The target is acylphosphatase, with the sequence: MAAARRIGGGIAKELISVDFEVFGRVQGVFFRKYTKKKATELNLVGWVKNTDMNTVVGQVQGEKSNISTMKQWLKHTGSKRSHIDRCEFKNENKITSLTFASFDIVK

The starting antibody Fv, with its heavy (HC) and light (LC) chains each numbered sequentially, is: VH: EVQLVESGGGLVQPGRSLRLSCAASGFTLSDYGMHWVRQVPGKGLEWVSGISEIFGTTGYVKSVKGRFTISRDNAKNSLYLQMNSLRAEDTALYYCVKSLEEVGGRPNFVSWGQGTLVTVSS VL: DIQMTQSPSTLSASVGDRVTITCRASQSVGDSLAWYQQKPGKAPKFLIYKASNLARGTPSRFSGSGDGTEFSLTISSLQPDDFATYYCLEKKYVPKTFGQGTKVEIK

Modelled complex:
Amino acid sequence: MAAARRIGGGIAKELISVDFEVFGRVQGVFFRKYTKKKATELNLVGWVKNTDMNTVVGQVQGEKSNISTMKQWLKHTGSKRSHIDRCEFKNENKITSLTFASFDIVK
Amino acid sequence: EVQLVESGGGLVQPGRSLRLSCAASGFTLSDYGMHWVRQVPGKGLEWVSGISEIFGTTGYVKSVKGRFTISRDNAKNSLYLQMNSLRAEDTALYYCVKSLEEVGGRPNFVSWGQGTLVTVSS
Amino acid sequence: DIQMTQSPSTLSASVGDRVTITCRASQSVGDSLAWYQQKPGKAPKFLIYKASNLARGTPSRFSGSGDGTEFSLTISSLQPDDFATYYCLEKKYVPKTFGQGTKVEIK
Repeated sequence: MAAARRIGGGIAKELISVDFEVFGRVQGVFFRKYTKKKATELNLVGWVKNTDMNTVVGQVQGEKSNISTMKQWLKHTGSKRSHIDRCEFKNENKITSLTFASFDIVK
Repeated sequence: EVQLVESGGGLVQPGRSLRLSCAASGFTLSDYGMHWVRQVPGKGLEWVSGISEIFGTTGYVKSVKGRFTISRDNAKNSLYLQMNSLRAEDTALYYCVKSLEEVGGRPNFVSWGQGTLVTVSS
Repeated sequence: DIQMTQSPSTLSASVGDRVTITCRASQSVGDSLAWYQQKPGKAPKFLIYKASNLARGTPSRFSGSGDGTEFSLTISSLQPDDFATYYCLEKKYVPKTFGQGTKVEIK
């Protein structure tokens, strides 16, 4: 029951926010679409977009273990047609609440 | 309204430096990719440099790499181009350009300033 | 390095004419191509993105086509306001590359 999960010792106490930038052949290969799909599957929220410098950037927030899974996906997997040279993470912090309602592609 | 106002152009001798500025209003500069595009009077357009939104990843055309530096100051909502070791072929009108991501696609150069003229001559 | 070649360099035409400008890339840029219009003494104006999509405010007489290495801009019935120089821009790579321009003049 959703209400029981919010008590003081409830789940999701370890919420993480982290920014990312992915370098490589990552634009025009459905990378943002698959990032949204993967983040949604992991119950993560945030945003992703293409940059003018041919990178993909964004922010992802959610439960610590799911963030760890997402970071591995961003570093090593990506979309089928992509080739990831590297991924940089910054501003990784514990947070007390999510600041987005869903994970969205920023226009 | 979106406005981009360039300044800092002028007449300089080869080998000297200039710093171009672009004051932005109507939007938060760090939320968008920003670029410098130049045009020799009566000639075509050339992309010179860009800085990505948020993380500030930079890129340069080969002819200016190592000599020019693009930067921004988020507190002043301003974009800069530091131009060192200027050459005659750098003579051009320099535009400040804001990009906007197309729906589901790649960024486009949608807002342009009026340009600031740089003349490099003995 | 990518080269973008426009043809013709200059095009003489009359009001009402159908005009077509071409842009060729030295390697595939997918659909990451935009068109710009520039009148003397003015900054360029954004016309078309993603090869074929009209930017907001672009008259419906303009159309774009192409994918990969060959692209065209067509004006179905040339108007007095359309006498200008047109540039293509590839956005797939860094550095970004403009074509050399096509000047459309009164015949």

All structures, and all gains, losses and neutral effects described here, are computed rather than measured.

## Design 1

The LC mutations are G to R at position 30, which has no stable contact, and K to R at position 96, which hydrogen-bonds to target N54 and the D52 backbone. With both engineered in, the binder is predicted to be a far tighter partner, and becomes the template. LC R96 keeps those bonds and adds a salt bridge to target D52, while LC R30 finds no steady partner. The bridge plausibly helps, although neither mutation is isolated.

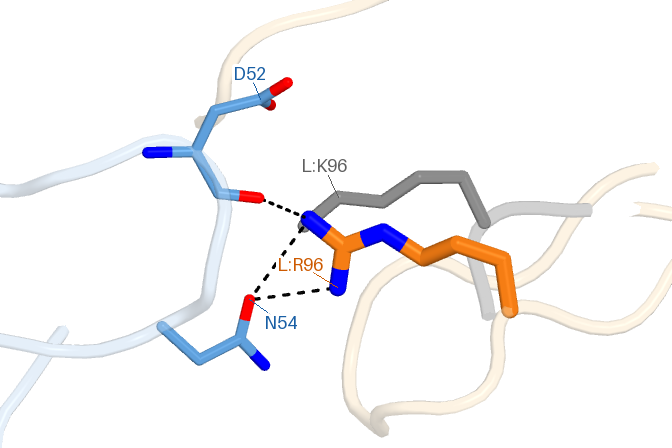
LC K to R at position 96 (old side chain gray, new orange), with target D52 and N54 (blue). Only one of the repeated predictions is pictured each time, with dashes for its possible hydrogen bonds; the text goes by what most predictions agree on, which may be fewer bonds.

## Design 2

Three residues without stable contacts change: HC R to Y at position 106, HC P to Y at 107 and LC S to N at 32. Carrying these, the design is expected to bind more strongly, and becomes the template. Only HC Y107 engages, hydrogen-bonding to the target's N50 backbone and lying against T51 and D52, which makes it the likeliest contributor.

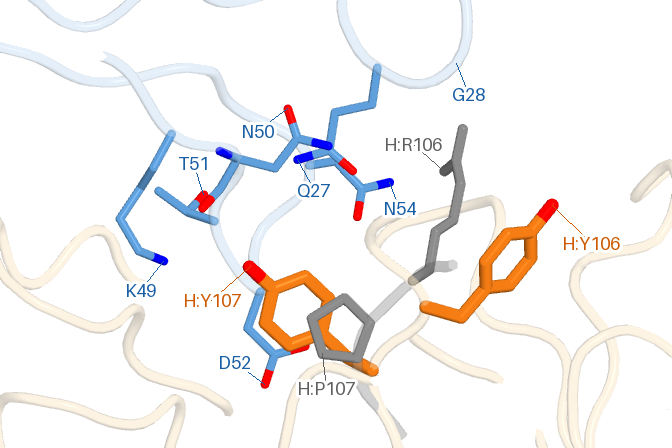
HC P to Y at 107 and R to Y at 106, with target N50, T51 and D52.

## Design 3

The HC mutations are E to D at position 53, which contacts target K49, T51 and D52, and T to Y at 57, which hydrogen-bonds to target E21 and touches F23. According to the prediction, they make the binder far worse at holding the target. The shorter aspartate retains only the K49 salt bridge, and the tyrosine trades the E21 bond for wider packing, apparently a poor exchange.

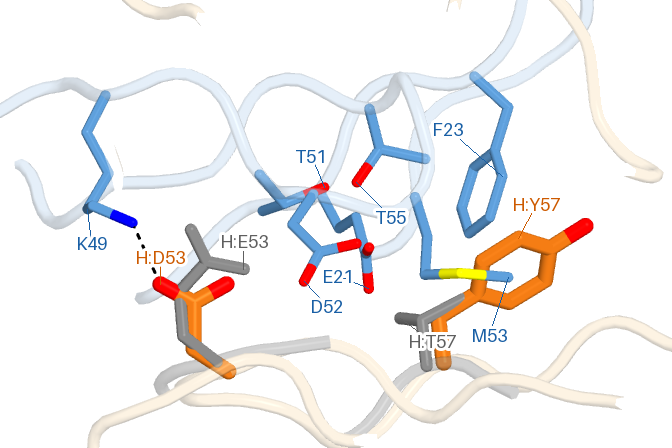
HC T to Y at 57 and E to D at 53, with target E21, F23 and K49.

## Design 4

Consider HC E to I at position 101, which grazes target R32, K49 and K107, and HC Y to L at 107, which contacts target N50 through D52. Together they hurt predicted binding greatly. Leucine touches only target D52, suggesting that a smaller aliphatic group cannot replace tyrosine's packing and hydrogen bond.

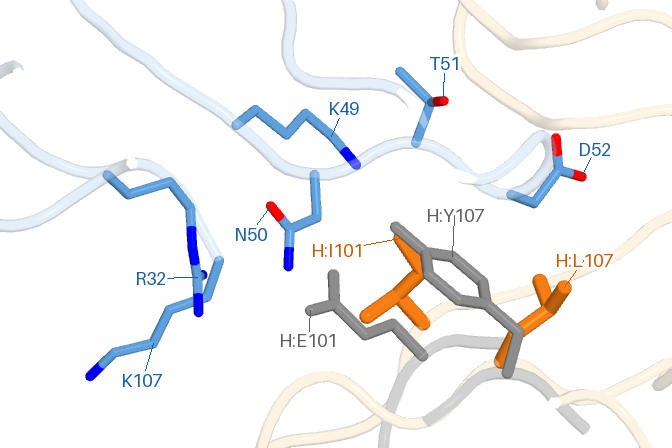
HC Y to L at 107 and E to I at 101, with target R32, N50 and D52.

## Design 5

HC I to Y at position 51, which brushes target M53, accompanies HC T to E at 57, the partner of target E21 and F23. When introduced, the pair severely impairs modelled binding. The tyrosine remains peripheral, whereas HC E57 sits beside target E21, probably replacing a hydrogen bond with repulsion.

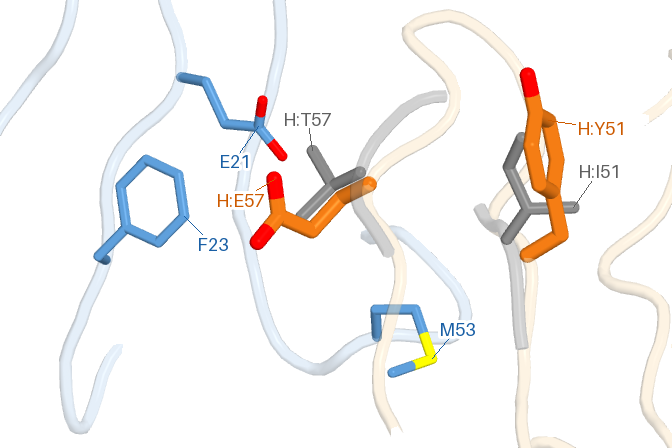
HC T to E at 57 and I to Y at 51, with target E21, F23 and M53.

## Design 6

HC Y to P at position 107 and LC R to K at 96 revert two partners of target D52, alongside LC D to N at 31, which lacks stable contacts. With these built in, a far looser partner is predicted. The target loses the N50 hydrogen bond, T51 packing by HC 107 and the D52 salt bridge, so both reversions may contribute.

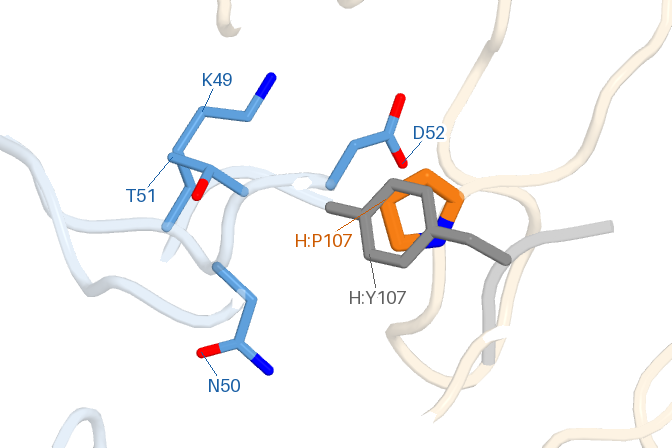
HC Y to P at 107, with target N50, T51 and D52.

## Design 7

The mutations are HC S to N at position 52, against target M53; HC F to P at 55, against target D19, V57 and K90; and LC Y to I at 93, grazing target N54. Carrying them, the binder is predicted to be far weaker than the template. HC N52 gains a hydrogen bond to target E21, but proline misses D19 and K90, and the D52 salt bridge disappears. Losing the broad aromatic surface is one likely cost.

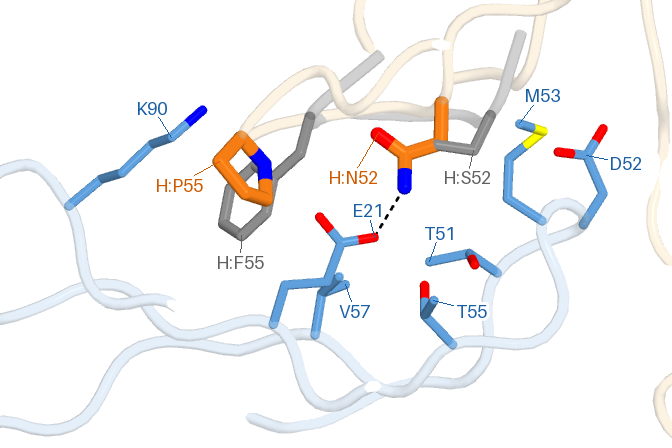
HC F to P at 55 and S to N at 52, with target E21, V57 and K90.

## Design 8

This design combines HC G to Y at position 33, grazing target D52; HC Y to K at 107, against target N50 through D52; and LC K to F at 92, whose backbone bonds to target N54. According to the prediction, it holds the target far worse. No reliable binding arrangement emerges, so contacts cannot explain the loss.

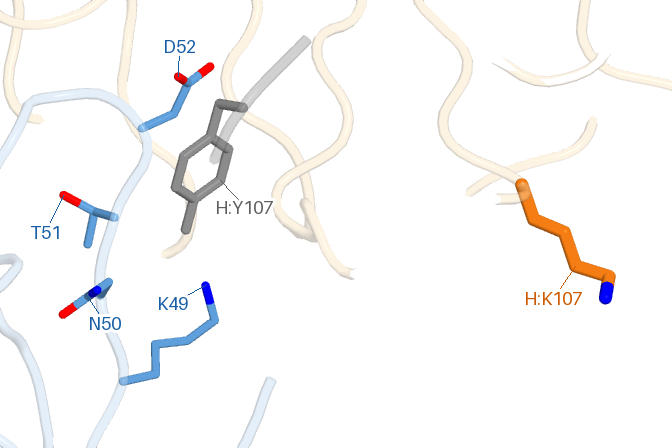
HC Y to K at 107, laid onto the template's pose, with target K49, N50 and D52.

## Design 9

HC E to I at position 101 and Y to L at 107 recur, with LC Y to N at 93; only HC Y107 has close contacts, with target N50 through D52. The combination greatly hurts computed binding. HC I101 now lies against target N50 and T51, apparently without compensating for the lost N50 hydrogen bond and D52 salt bridge.

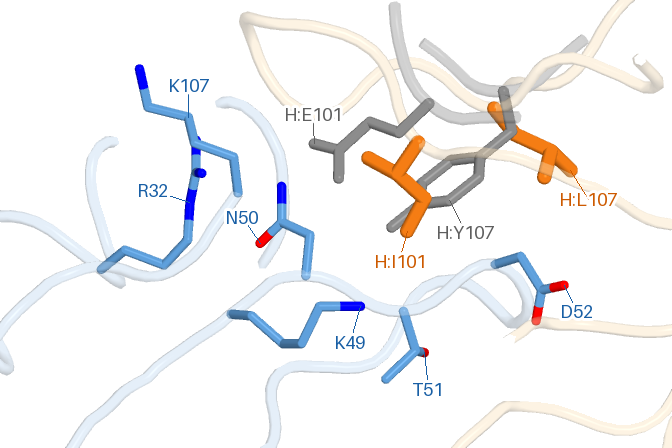
HC E to I at 101 and Y to L at 107, with target N50, T51 and D52.

## Design 10

HC Y to P at position 106 replaces a residue with no stable contact. When introduced, it impairs predicted binding. Proline makes no steady contact either, leaving the loss unexplained, though it may constrain the loop bearing HC Y107.

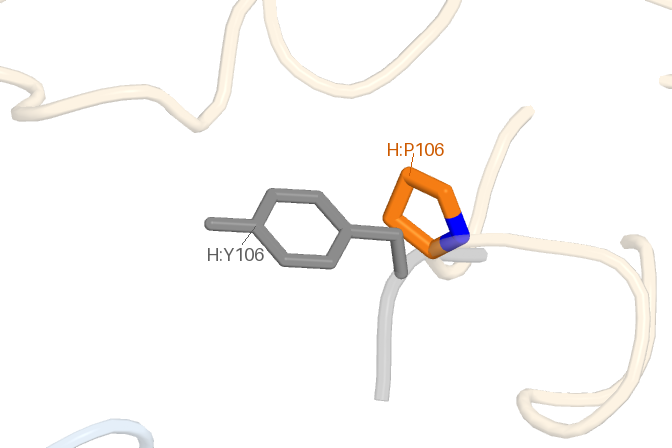
HC Y to P at 106, with no target residue near enough to draw.

## Design 11

The mutations are HC I to M at position 54, against target W47 and K49; HC Y to R at 107, against target N50 through D52; and LC Y to S at 93, grazing target N54. The target is expected to find this a looser partner. Methionine and arginine preserve those contacts, but HC R107 brings positive charge near target K49, and the D52 salt bridge is lost; either may matter.

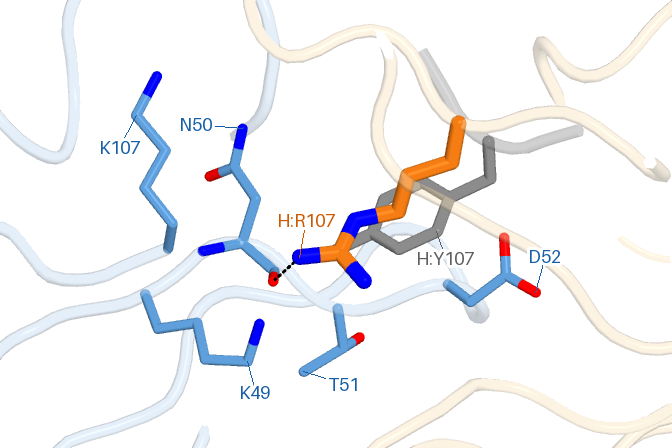
HC Y to R at 107, with target K49, N50 and D52.

## Design 12

HC E to I at position 101, which brushes target R32, K49 and K107, now appears alone. Carrying it, the design is predicted to bind about as well as the template, which is retained. Isoleucine only grazes target K107. This neutrality implicates HC L107 in the losses of designs 4 and 9.

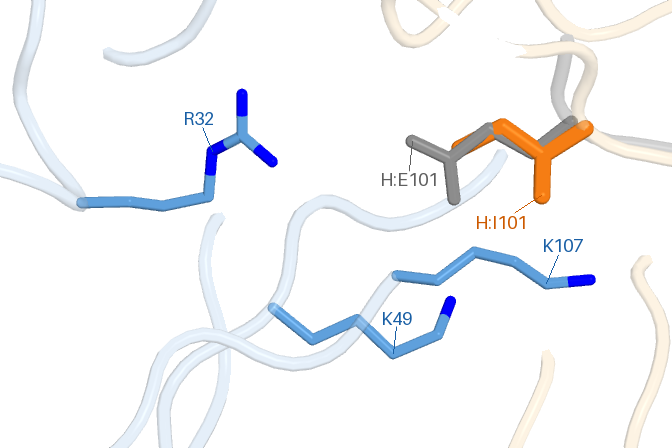
HC E to I at 101, with target R32, K49 and K107.

## Design 13

HC Y to P at position 107 and LC R to K at 96 revert partners of target D52, and LC R to G at 30 removes a light touch on target G28. According to the prediction, the binder's hold is far worse. The target's N50 hydrogen bond and D52 salt bridge vanish as in design 6, again suggesting their importance.

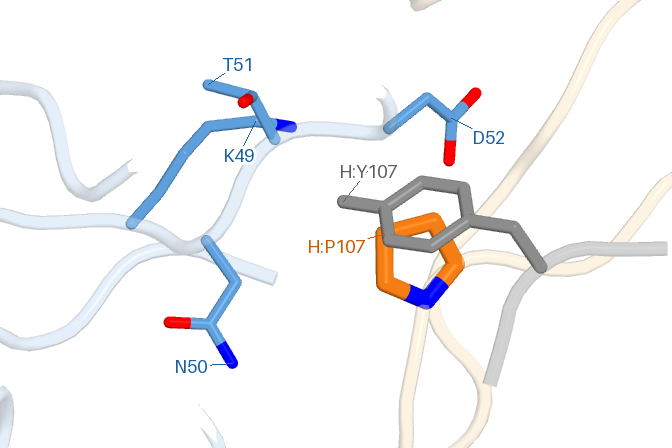
HC Y to P at 107, with target K49 through D52.

## Design 14

Next come HC G to Y at position 59, grazing target M53; LC Y to K at 93, grazing target N54; and LC V to T at 94, against target M53. Together they hurt modelled binding. HC Y59 and LC T94 both meet target M53, but HC S52 loses it and neighbouring contacts shift, with no single cause evident.

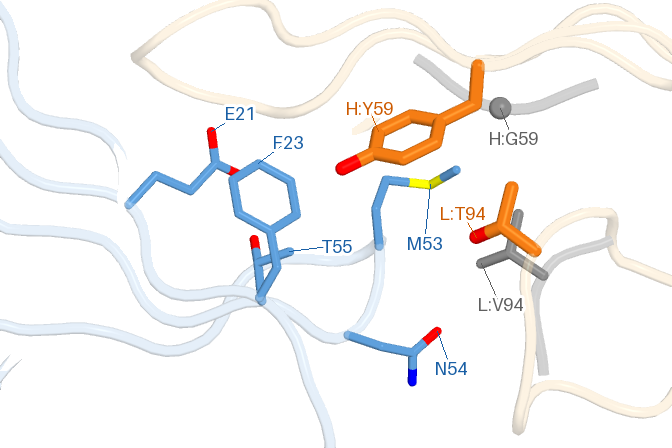
HC G to Y at 59 and LC V to T at 94, with target M53 and N54.

## Design 15

HC F to Q at position 55, which covers target D19, V57 and K90, accompanies HC T to L at 58, which brushes target M53. When introduced, they severely impair predicted binding. The complex is too uncertain to assign contacts, although design 7 also suggests a need for the aromatic ring.

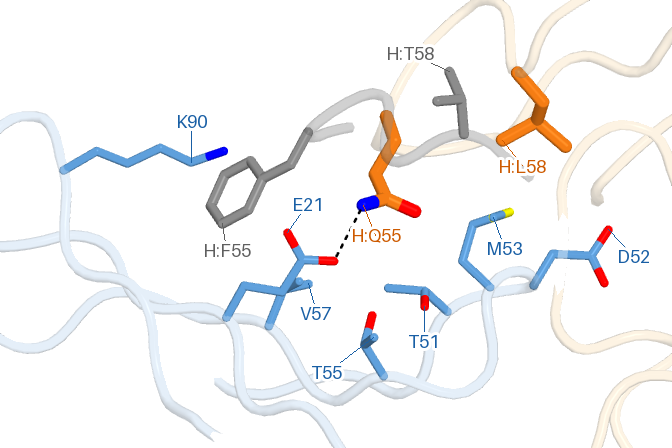
HC F to Q at 55 and T to L at 58, with target M53, V57 and K90.

## Design 16

LC K to E at position 92 reverses the charge of a residue whose backbone bonds to target N54. With this engineered in, the binder is predicted to be a tighter partner, and becomes the template. The backbone bond persists, while LC K91 bonds to target N54, LC R30 bonds to the target's Q27 backbone, and HC E101 forms a salt bridge with target K49. The benefit thus seems indirect, perhaps electrostatic.

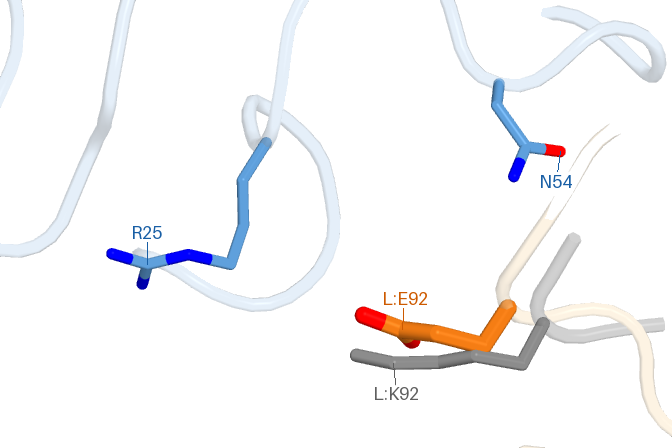
LC K to E at 92, with target R25 and N54.

## Design 17

HC S to N at position 52 enlarges a residue lying against target M53. Carrying it, the design is expected to bind more weakly than the template. Asparagine adds contacts with target E21 and T51, but HC E53 loses its hold on target T51 and the D52 backbone, suggesting crowding.

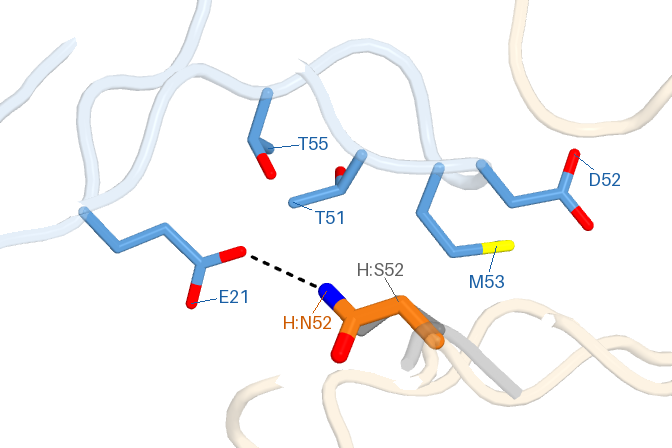
HC S to N at 52, with target E21, T51 and M53.

## What the predictions favor

Design 16 is the best overall, with far stronger predicted binding than the start. It carries HC Y106 and Y107 and LC R30, N32, E92 and R96: VH: EVQLVESGGGLVQPGRSLRLSCAASGFTLSDYGMHWVRQVPGKGLEWVSGISEIFGTTGYVKSVKGRFTISRDNAKNSLYLQMNSLRAEDTALYYCVKSLEEVGGYYNFVSWGQGTLVTVSS VL: DIQMTQSPSTLSASVGDRVTITCRASQSVRDNLAWYQQKPGKAPKFLIYKASNLARGTPSRFSGSGDGTEFSLTISSLQPDDFATYYCLEKEYVPRTFGQGTKVEIK

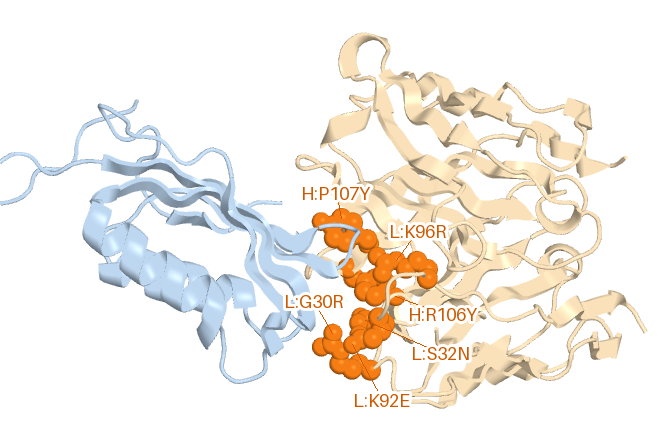
The final complex, with the target pale blue, the binder pale orange and mutated side chains as orange spheres.

The predictions favor a binder that surrounds target K49 through N54. Target D52 takes hydrogen bonds from HC H35 and S99 and a salt bridge from arginine at LC 96. Tyrosine at HC 107 combines packing with hydrogen bonding, and glutamate at HC 53 pairs with target K49. Nearby, the preferred residues are an aromatic phenylalanine at HC 55, a small hydrogen-bonding threonine at HC 57, a compact serine at HC 52 and glutamate rather than lysine at LC 92. HC 101 tolerates isoleucine in the earlier template.

The predictions disfavor proline at HC 106, asparagine at HC 52 and leucine at HC 107. Less directly, since the mutations come in groups, they argue against negative charge beside target E21, positive charge beside target K49, and removing the ring at HC 55.